User: The target is a DUF4833 domain-containing protein from Bacteroidota.

Target sequence: MSMIFSILVFINEVNAFFKSQKQLPVPNEVHNLLFYIQRDPDSNTVCYTLNVNENGQFNEKEPVNIFWVRYAEGGNRKELNYLQRKFGYGLKIKANGINQFEIRPVAYPKRALILKRNKENKFQVHTSINRRDCILKNVFIRIDGGSAVSPNVKYIELHGTDSVTGETVMEKVMIS

Starting binder sequence: DDDSSSSSSSARRRRIRRLIRRMVRINYENGGDVDEEDAERIERYFEELRRVSGGREDIRLHLMAALSDDESMAALLEED

The two are predicted to dock like this:
């Protein structure tokens, strides 16, 4: 009993250690998620969700909600502050058709995103990833060097799936 | 370049850092609730940041990365 119990406790501790190694969370609990952004080195995540009310009614005047899930700080939701919204993680959104919106991230306005319904009447965000029309899933921002005030963005990763084939697609965009 | 005898890449980096710190200070000290007057001050600092950065289009991504960690921003406000 004691030797077997000790081995099982050790195995469980090893498994817990491997689970605790840094892996970025996927915000599966977030309802109506369109895509999310994470920045090296922490797991804090900016979630972009479809703006629907309690009755499921879409808000076409303000189609996207944006908020933190602070996974590195206990997992609480948190509003973006003014700087984060205006200069960091915010979006500029224009309607460009019935239930279609052009989205330009404030931090990377040259990469247009398109919010539109698919054949199942579900909203998805489309963008070009590796020259393919893709459904965006997430963006990862790689930091290499700089300071806390002026971190050096080395590259960004766009992750999505090909809108026709469903194949996973990734593009690394070198910044510095 | 228009740099004077005391200017260099180092001096430009220091000025960029100061501008970001000023923007962060206004925002952090207000708990993220920035009134119209402070928003205008932040906008002016941002425009100066763009000028000092030589019109680099990637400055927006670098600023986004800087704005991601509230604890690091708070610690930076306490540096000399």
């Amino acid at each position: 009993m004691s030797m077997i119990f000790s081995i099982l406790v050790f195995i469980n501790e090893v498994n817990a250690f491997f689970k605790s190694q840094k892996q970025l969370p996927v915000p599966n609990e977030v309802h109506n998620l369109l895509f999310y952004i994470q920045r090296d080195p922490d797991s804090n995540t900016v979630c972009y969700t479809l703006n629907v009310n309690e009755n499921g009614q879409f808000n076409e005047k303000e189609p996207v909600n944006i908020f933190w899930v602070r996974y590195a700080e206990g997992g609480n939701r948190k509003e973006l502050n003014y700087l984060q919204r205006k200069f960091g993680y915010g979006l500029k959104i224009k309607a460009n058709g019935i239930n279609q919106f052009e989205i330009r991230p404030v931090a990377y306005p040259k990469r247009a995103l398109i919010l539109k319904r698919n054949k199942e009447n579900k909203f998805q965000v489309h963008t070009s990833i590796n020259r393919r029309d893709c459904i965006l899933k997430n963006v990862f921002i790689r930091i290499d060097g700089g300071s806390a005030v002026s971190p050096n963005v080395k590259y960004i990763e766009l992750h999505g799936t090909d809108s026709v084939t469903g194949e996973t697609v990734m593009e690394k965009v070198m910044i510095s | 370049d228009d740099d004077s005898s005391s200017s260099s890449s180092s001096a430009r980096r220091r000025r960029i850092r100061r501008l970001i710190r000023r923007m962060v200070r206004i925002n952090y000290e207000n708990g993220g609730d920035v009134d119209e007057e402070d928003a205008e001050r932040i906008e002016r600092y941002f425009e100066e940041l763009r000028r000092v950065s030589g019109g680099r289009e990637d400055i927006r991504l670098h600023l986004m990365a800087a704005l991601s960690d509230d604890e690091s921003m708070a610690a930076l406000l306490e540096e000399d």

Expert: All structures here, and all effects of a change on binding, are computed rather than measured.

User: What happens with N27→F and A39→K in the binder?

Expert: The pair is expected to enhance affinity, and this mutant becomes the incumbent, the design to build on. In helix 1, N27 hydrogen-bonds to the backbone of target Y82 and L83; F27 instead lays a ring against N81, Y82 and L83. Binder position 39, in helix 2, touches Y82 either way. Added nonpolar contact may help, but neither replacement can be credited alone.

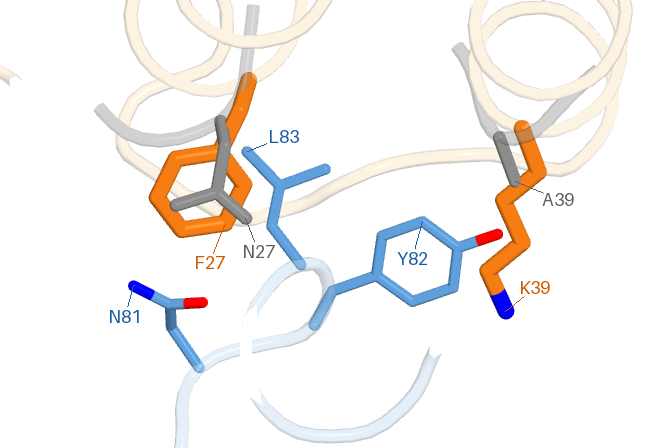
N27→F and A39→K beside target N81, Y82 and L83, with old side chains gray, new ones orange and target residues blue. The close-ups each come from a single predicted structure, whose polar contacts are dashed; a bond that most other predictions lack is treated as absent in the text.

User: What about M64→W with D69→N?

Expert: This mutant is predicted to be damaging. In helix 3, M64 nestles among target G88, Y89, A107 and I141. Tryptophan also reaches target R39, I143 and V153, but binder H62 loses its hold on N152 and V153, suggesting crowding. The loop replacement removes a negative charge near target D42, though any benefit is masked.

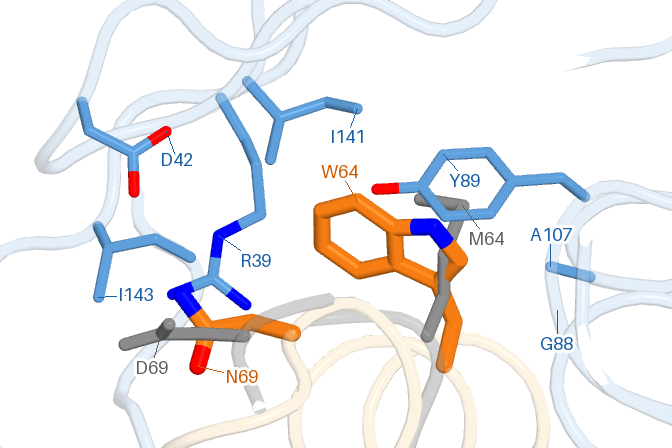
M64→W and D69→N with target R39, D42, Y89 and I141.

User: And M23→L with D70→N?

Expert: Together they are expected to reduce affinity sharply. In helix 1, M23 rests against target F87, whereas leucine only grazes target L83. In helix 4, neutral asparagine gives up the salt bridge to target K78. Either loss could matter.

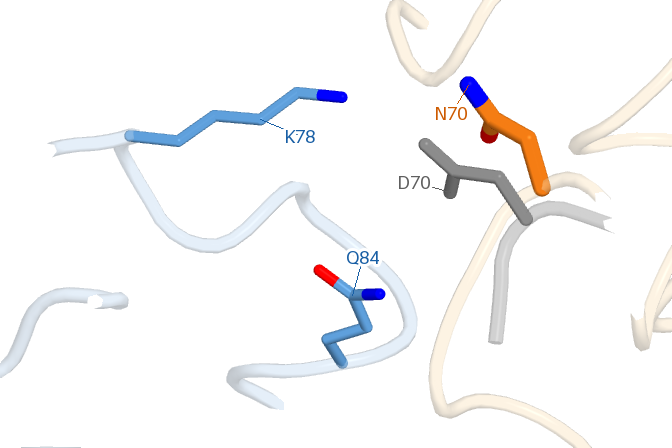
D70→N near target K78 and Q84.

User: How does M64→W fare alongside K39→L?

Expert: The combination is predicted to be severely damaging. Binder L39 still meets target Y82, and W64 adds target I37 to the methionine's partners. However, binder V34 leaves Y82, and binder H62 and A65 lose hydrogen bonds to the target. Both tryptophan mutants suggest limited room at 64, although neither isolates it.

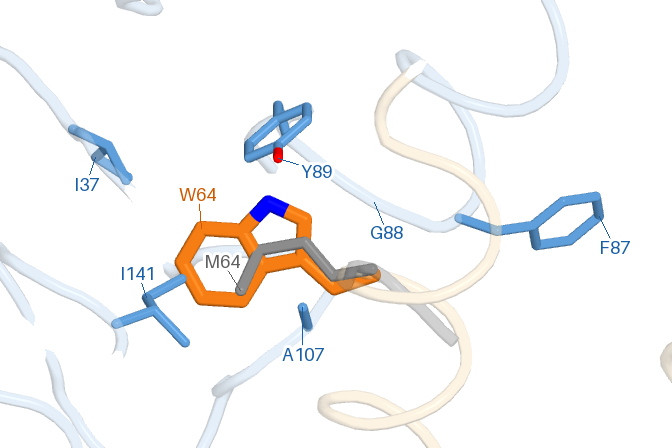
M64→W among target I37, G88, Y89, A107 and I141.

User: What does F46→M do?

Expert: It is expected to reduce affinity. This helix 2 position touches target F87 with either side chain, so the contacts alone offer no explanation. A rigid ring may suit the target's ring better than a flexible chain does.

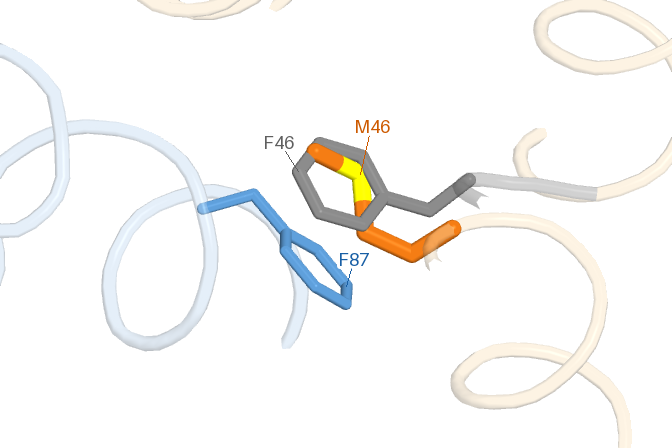
F46→M beside target F87.

User: And R60→L?

Expert: That is predicted to be tolerated, without a gain, so the incumbent keeps R60. Leucine preserves this helix 3 residue's contacts with target A107 and P109. Both are nonpolar, which suggests that the arginine's charge is dispensable there.

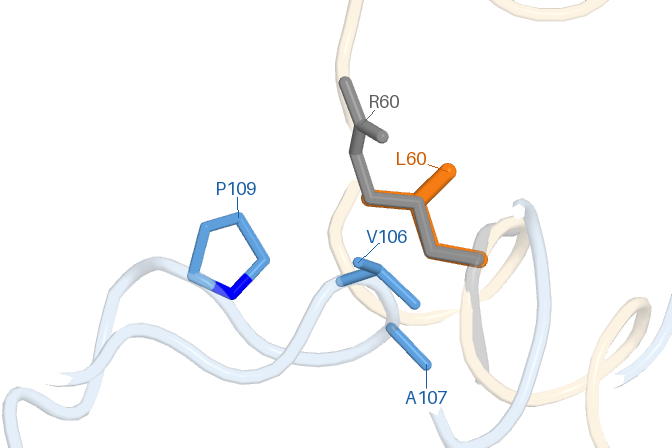
R60→L with target V106, A107 and P109.

User: What if R60→Q comes with D70→S?

Expert: The predicted effect is damaging. Glutamine keeps target A107 and hydrogen-bonds to the backbone of V106, but lets go of P109. Serine forfeits the salt bridge to target K78. Both mutants that remove D70 fare poorly, though each carries another replacement.

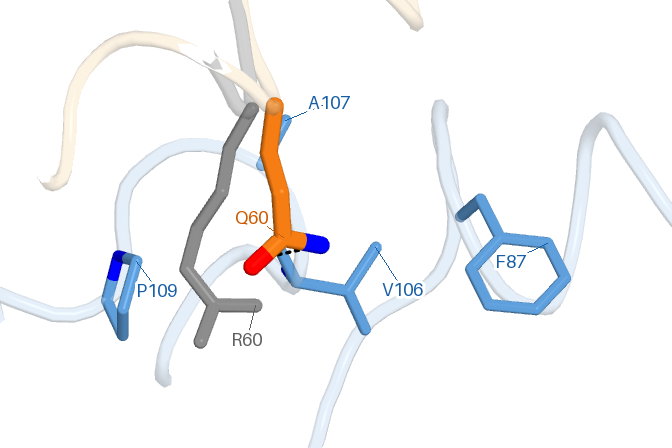
R60→Q with target F87, V106, A107 and P109.

User: How about L67→H?

Expert: Histidine is expected to reduce affinity greatly. Like leucine, it touches target L83 from helix 3 and keeps a backbone hydrogen bond to target Q84. Nearby, though, binder L63 parts from target F87, and binder H62 loses its hydrogen bond to target V153. A polar ring probably sits badly in this greasy patch.

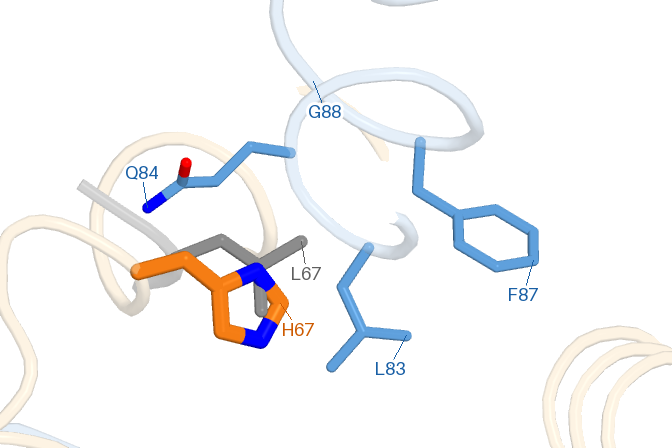
L67→H among target L83, Q84, F87 and G88.

User: What comes of V24→I and E57→S?

Expert: Affinity is expected to stay about level, and neither is kept. Position 24, in helix 1, only brushes target L83 either way. In helix 3, serine turns a marginal contact with target K110 into a hydrogen bond. Meanwhile, hydrogen bonding to target Y89 shifts from binder S68 to the backbone of M64.

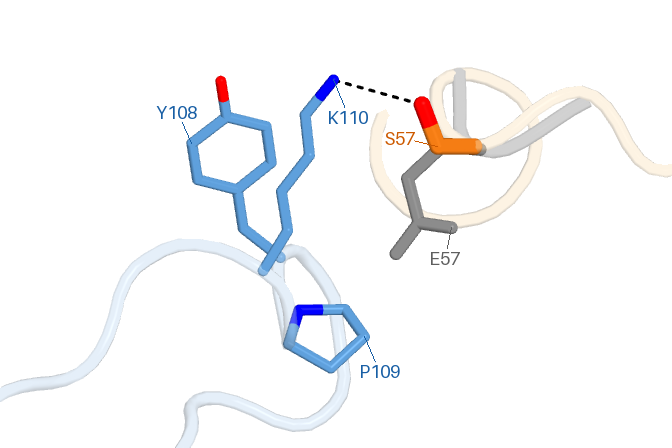
E57→S near target Y108, P109 and K110.

User: And L67→Y with S72→M?

Expert: This pairing is predicted to be damaging. Tyrosine adds contact with target F87, and methionine, in helix 4, settles against target A148, which serine hardly reaches. Yet binder H62 loses target N152 and its hydrogen bond to V153, while binder A65 loses its bond to target R39. The larger side chains may shift helix 3.

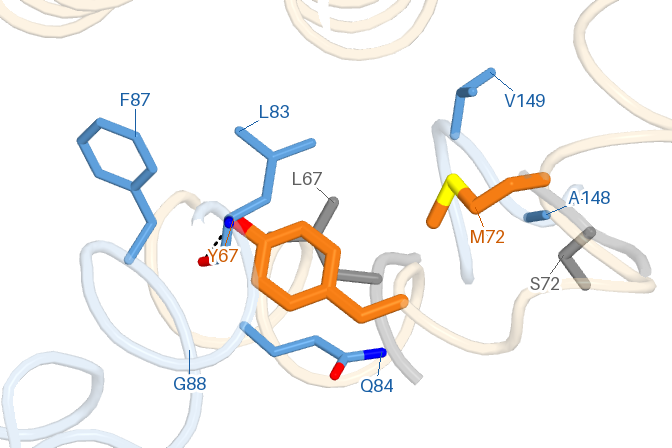
L67→Y and S72→M with target L83, F87, A148 and V149.

User: What about E57→W?

Expert: It is expected to reduce affinity. Glutamate only skims the target, while tryptophan lies against its Y108, K110 and I175. These contacts do not explain the decline, but they show that touching more of the target need not help.

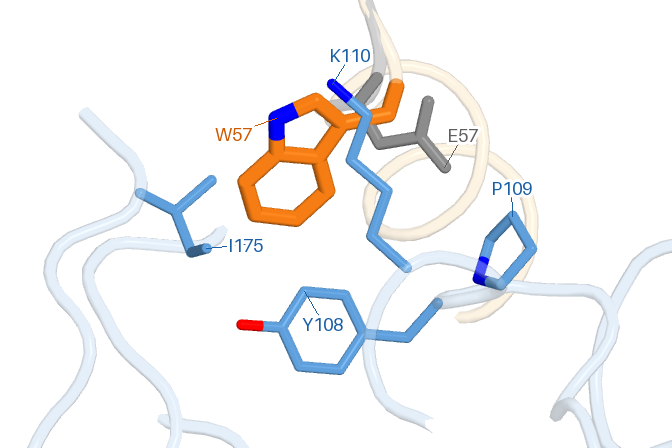
E57→W beside target Y108, P109, K110 and I175.

User: How does F27→L compare?

Expert: Leucine is predicted to be tolerated, though F27 stays in the incumbent. It retains target N81 and L83 but misses Y82, while binder M23 gains contact with L83. A nonpolar side chain seems sufficient here, with or without a ring.

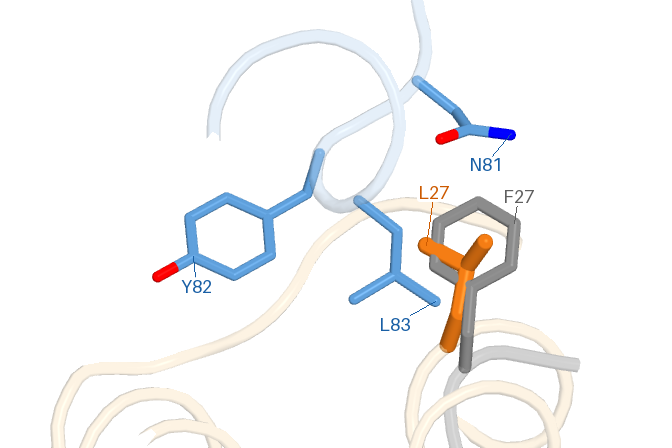
F27→L with target N81, Y82 and L83.

User: What if F46→M is paired with E79→K?

Expert: The mutant is expected to reduce affinity. M46 still meets target F87, and lysine, in the binder's tail, loses the glutamate's faint contact with target V149. Since F46→M is unfavorable alone, it could account for this result.

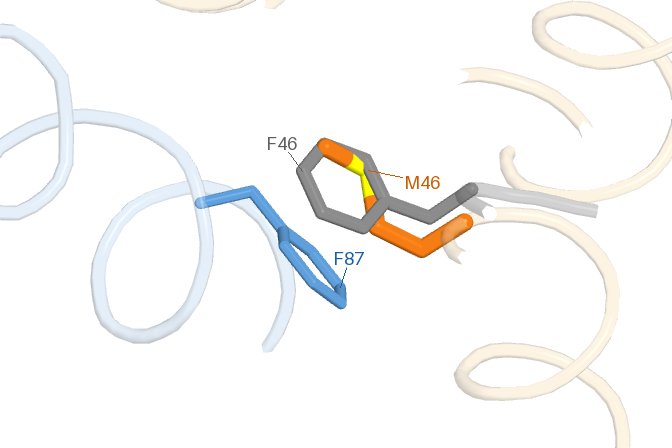
F46→M against target F87.

User: And M23→I?

Expert: This replacement is predicted to be highly damaging. Isoleucine contacts target L83 in place of F87. Leucine also misses F87 from here, so methionine's longer, unbranched chain may be what allows the reach.

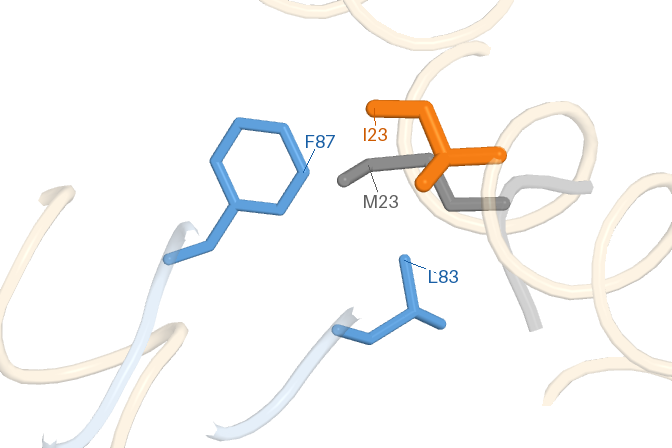
M23→I near target L83 and F87.

User: What does L67→I do?

Expert: It is predicted to be advantageous, and this mutant becomes the incumbent. Isoleucine keeps target L83 and the backbone hydrogen bond to Q84, and adds F87. Target R39 forms a salt bridge with binder D69 while releasing A65 and S68. Given the histidine and tyrosine results, a compact nonpolar shape probably fits best, though the new salt bridge may contribute.

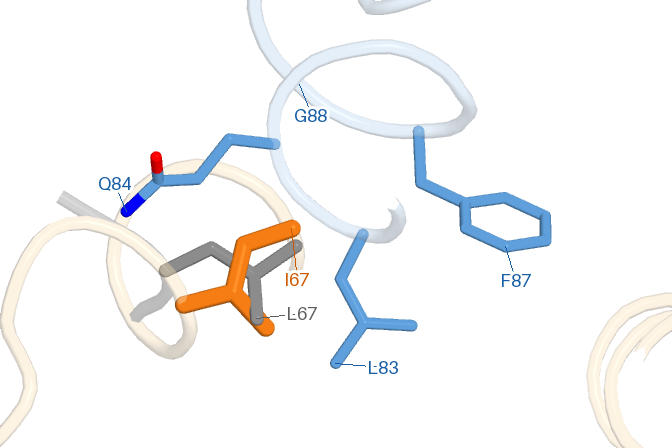
L67→I among target L83, Q84, F87 and G88.

User: How about A65→T?

Expert: Little change in affinity is expected, so A65 remains. Both residues contact target I143 and P151 from helix 3. Binder S68 gains a hydrogen bond to target R39 as binder H62 loses its bond to target V153, among other shifts that may cancel out.

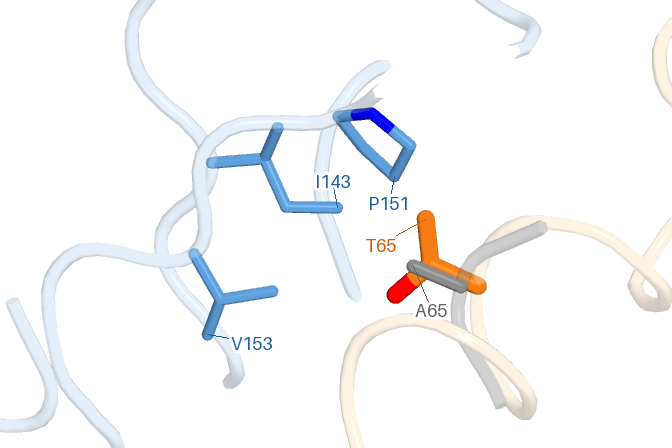
A65→T with target I143, P151 and V153.

User: And S72→V?

Expert: Valine is predicted to be damaging. Like serine, it scarcely reaches target A148, but it also brushes target R39, which regains contact with binder S68 and loses its salt bridge to D69. Disturbing that charge pair is a plausible cause.

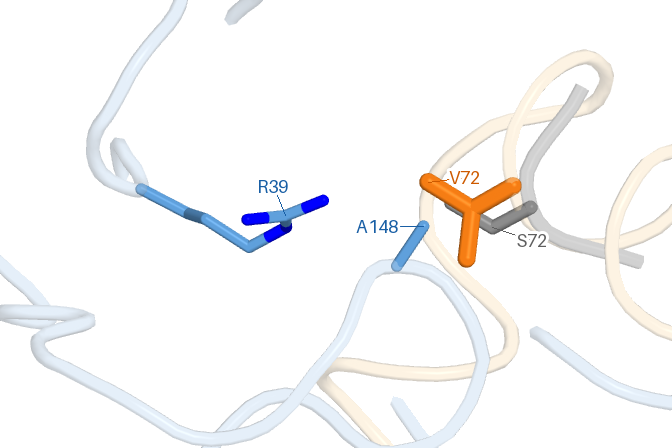
S72→V near target R39 and A148.

User: What happens with F46→Y?

Expert: It is predicted to be tolerated, leaving the incumbent unchanged. Tyrosine leans on target F87 as phenylalanine does. Set beside methionine's result, this supports a preference for an aromatic ring.

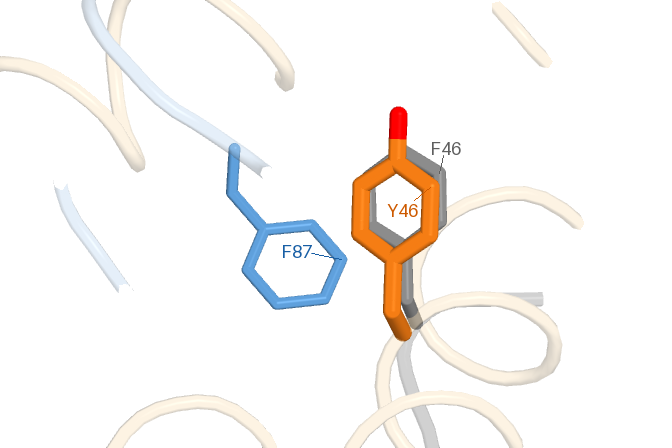
F46→Y beside target F87.

User: Which design is best overall?

Expert: The incumbent carrying N27→F, A39→K and L67→I, a combination expected to enhance affinity greatly over the start. Its interface is predicted with confidence.

Final binder sequence: DDDSSSSSSSARRRRIRRLIRRMVRIFYENGGDVDEEDKERIERYFEELRRVSGGREDIRLHLMAAISDDESMAALLEED

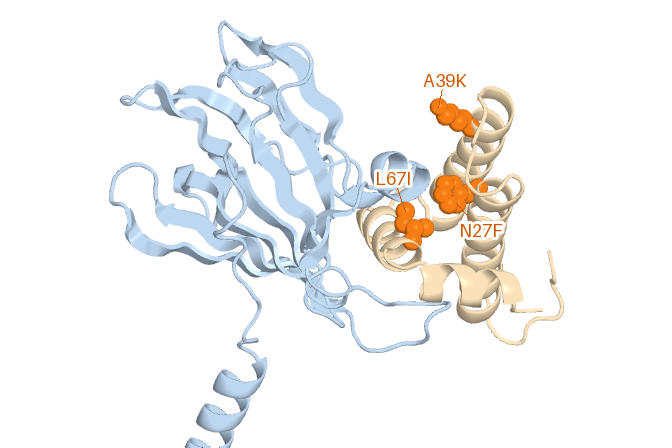
The final complex, with the target pale blue, the binder pale orange and the side chains from N27→F, A39→K and L67→I as orange spheres.

User: What does this target want from a binder?

Expert: The predictions favor closely fitted nonpolar cover over target Y82, L83 and F87. On the binder, that means methionine at 23, phenylalanine or leucine at 27, an aromatic ring at 46 and isoleucine at 67, supported by I42 and L63.

Helix 3 carries much of the rest. M64 sits among target G88, Y89, A107 and I141, position 60 accepts arginine or leucine, and 65 accepts alanine or threonine. Binder L61, H62 and S68 also make contacts, but their alternatives are untested. Keeping aspartate at 69 and 70 looks prudent, though that evidence is indirect.

The predictions disfavor branched side chains at 23, methionine at 46, histidine at 67, tryptophan at 57 and valine at 72. Tryptophan at 64 and tyrosine at 67 also look unfavorable, judging only from paired replacements. Shape appears to matter more than added bulk.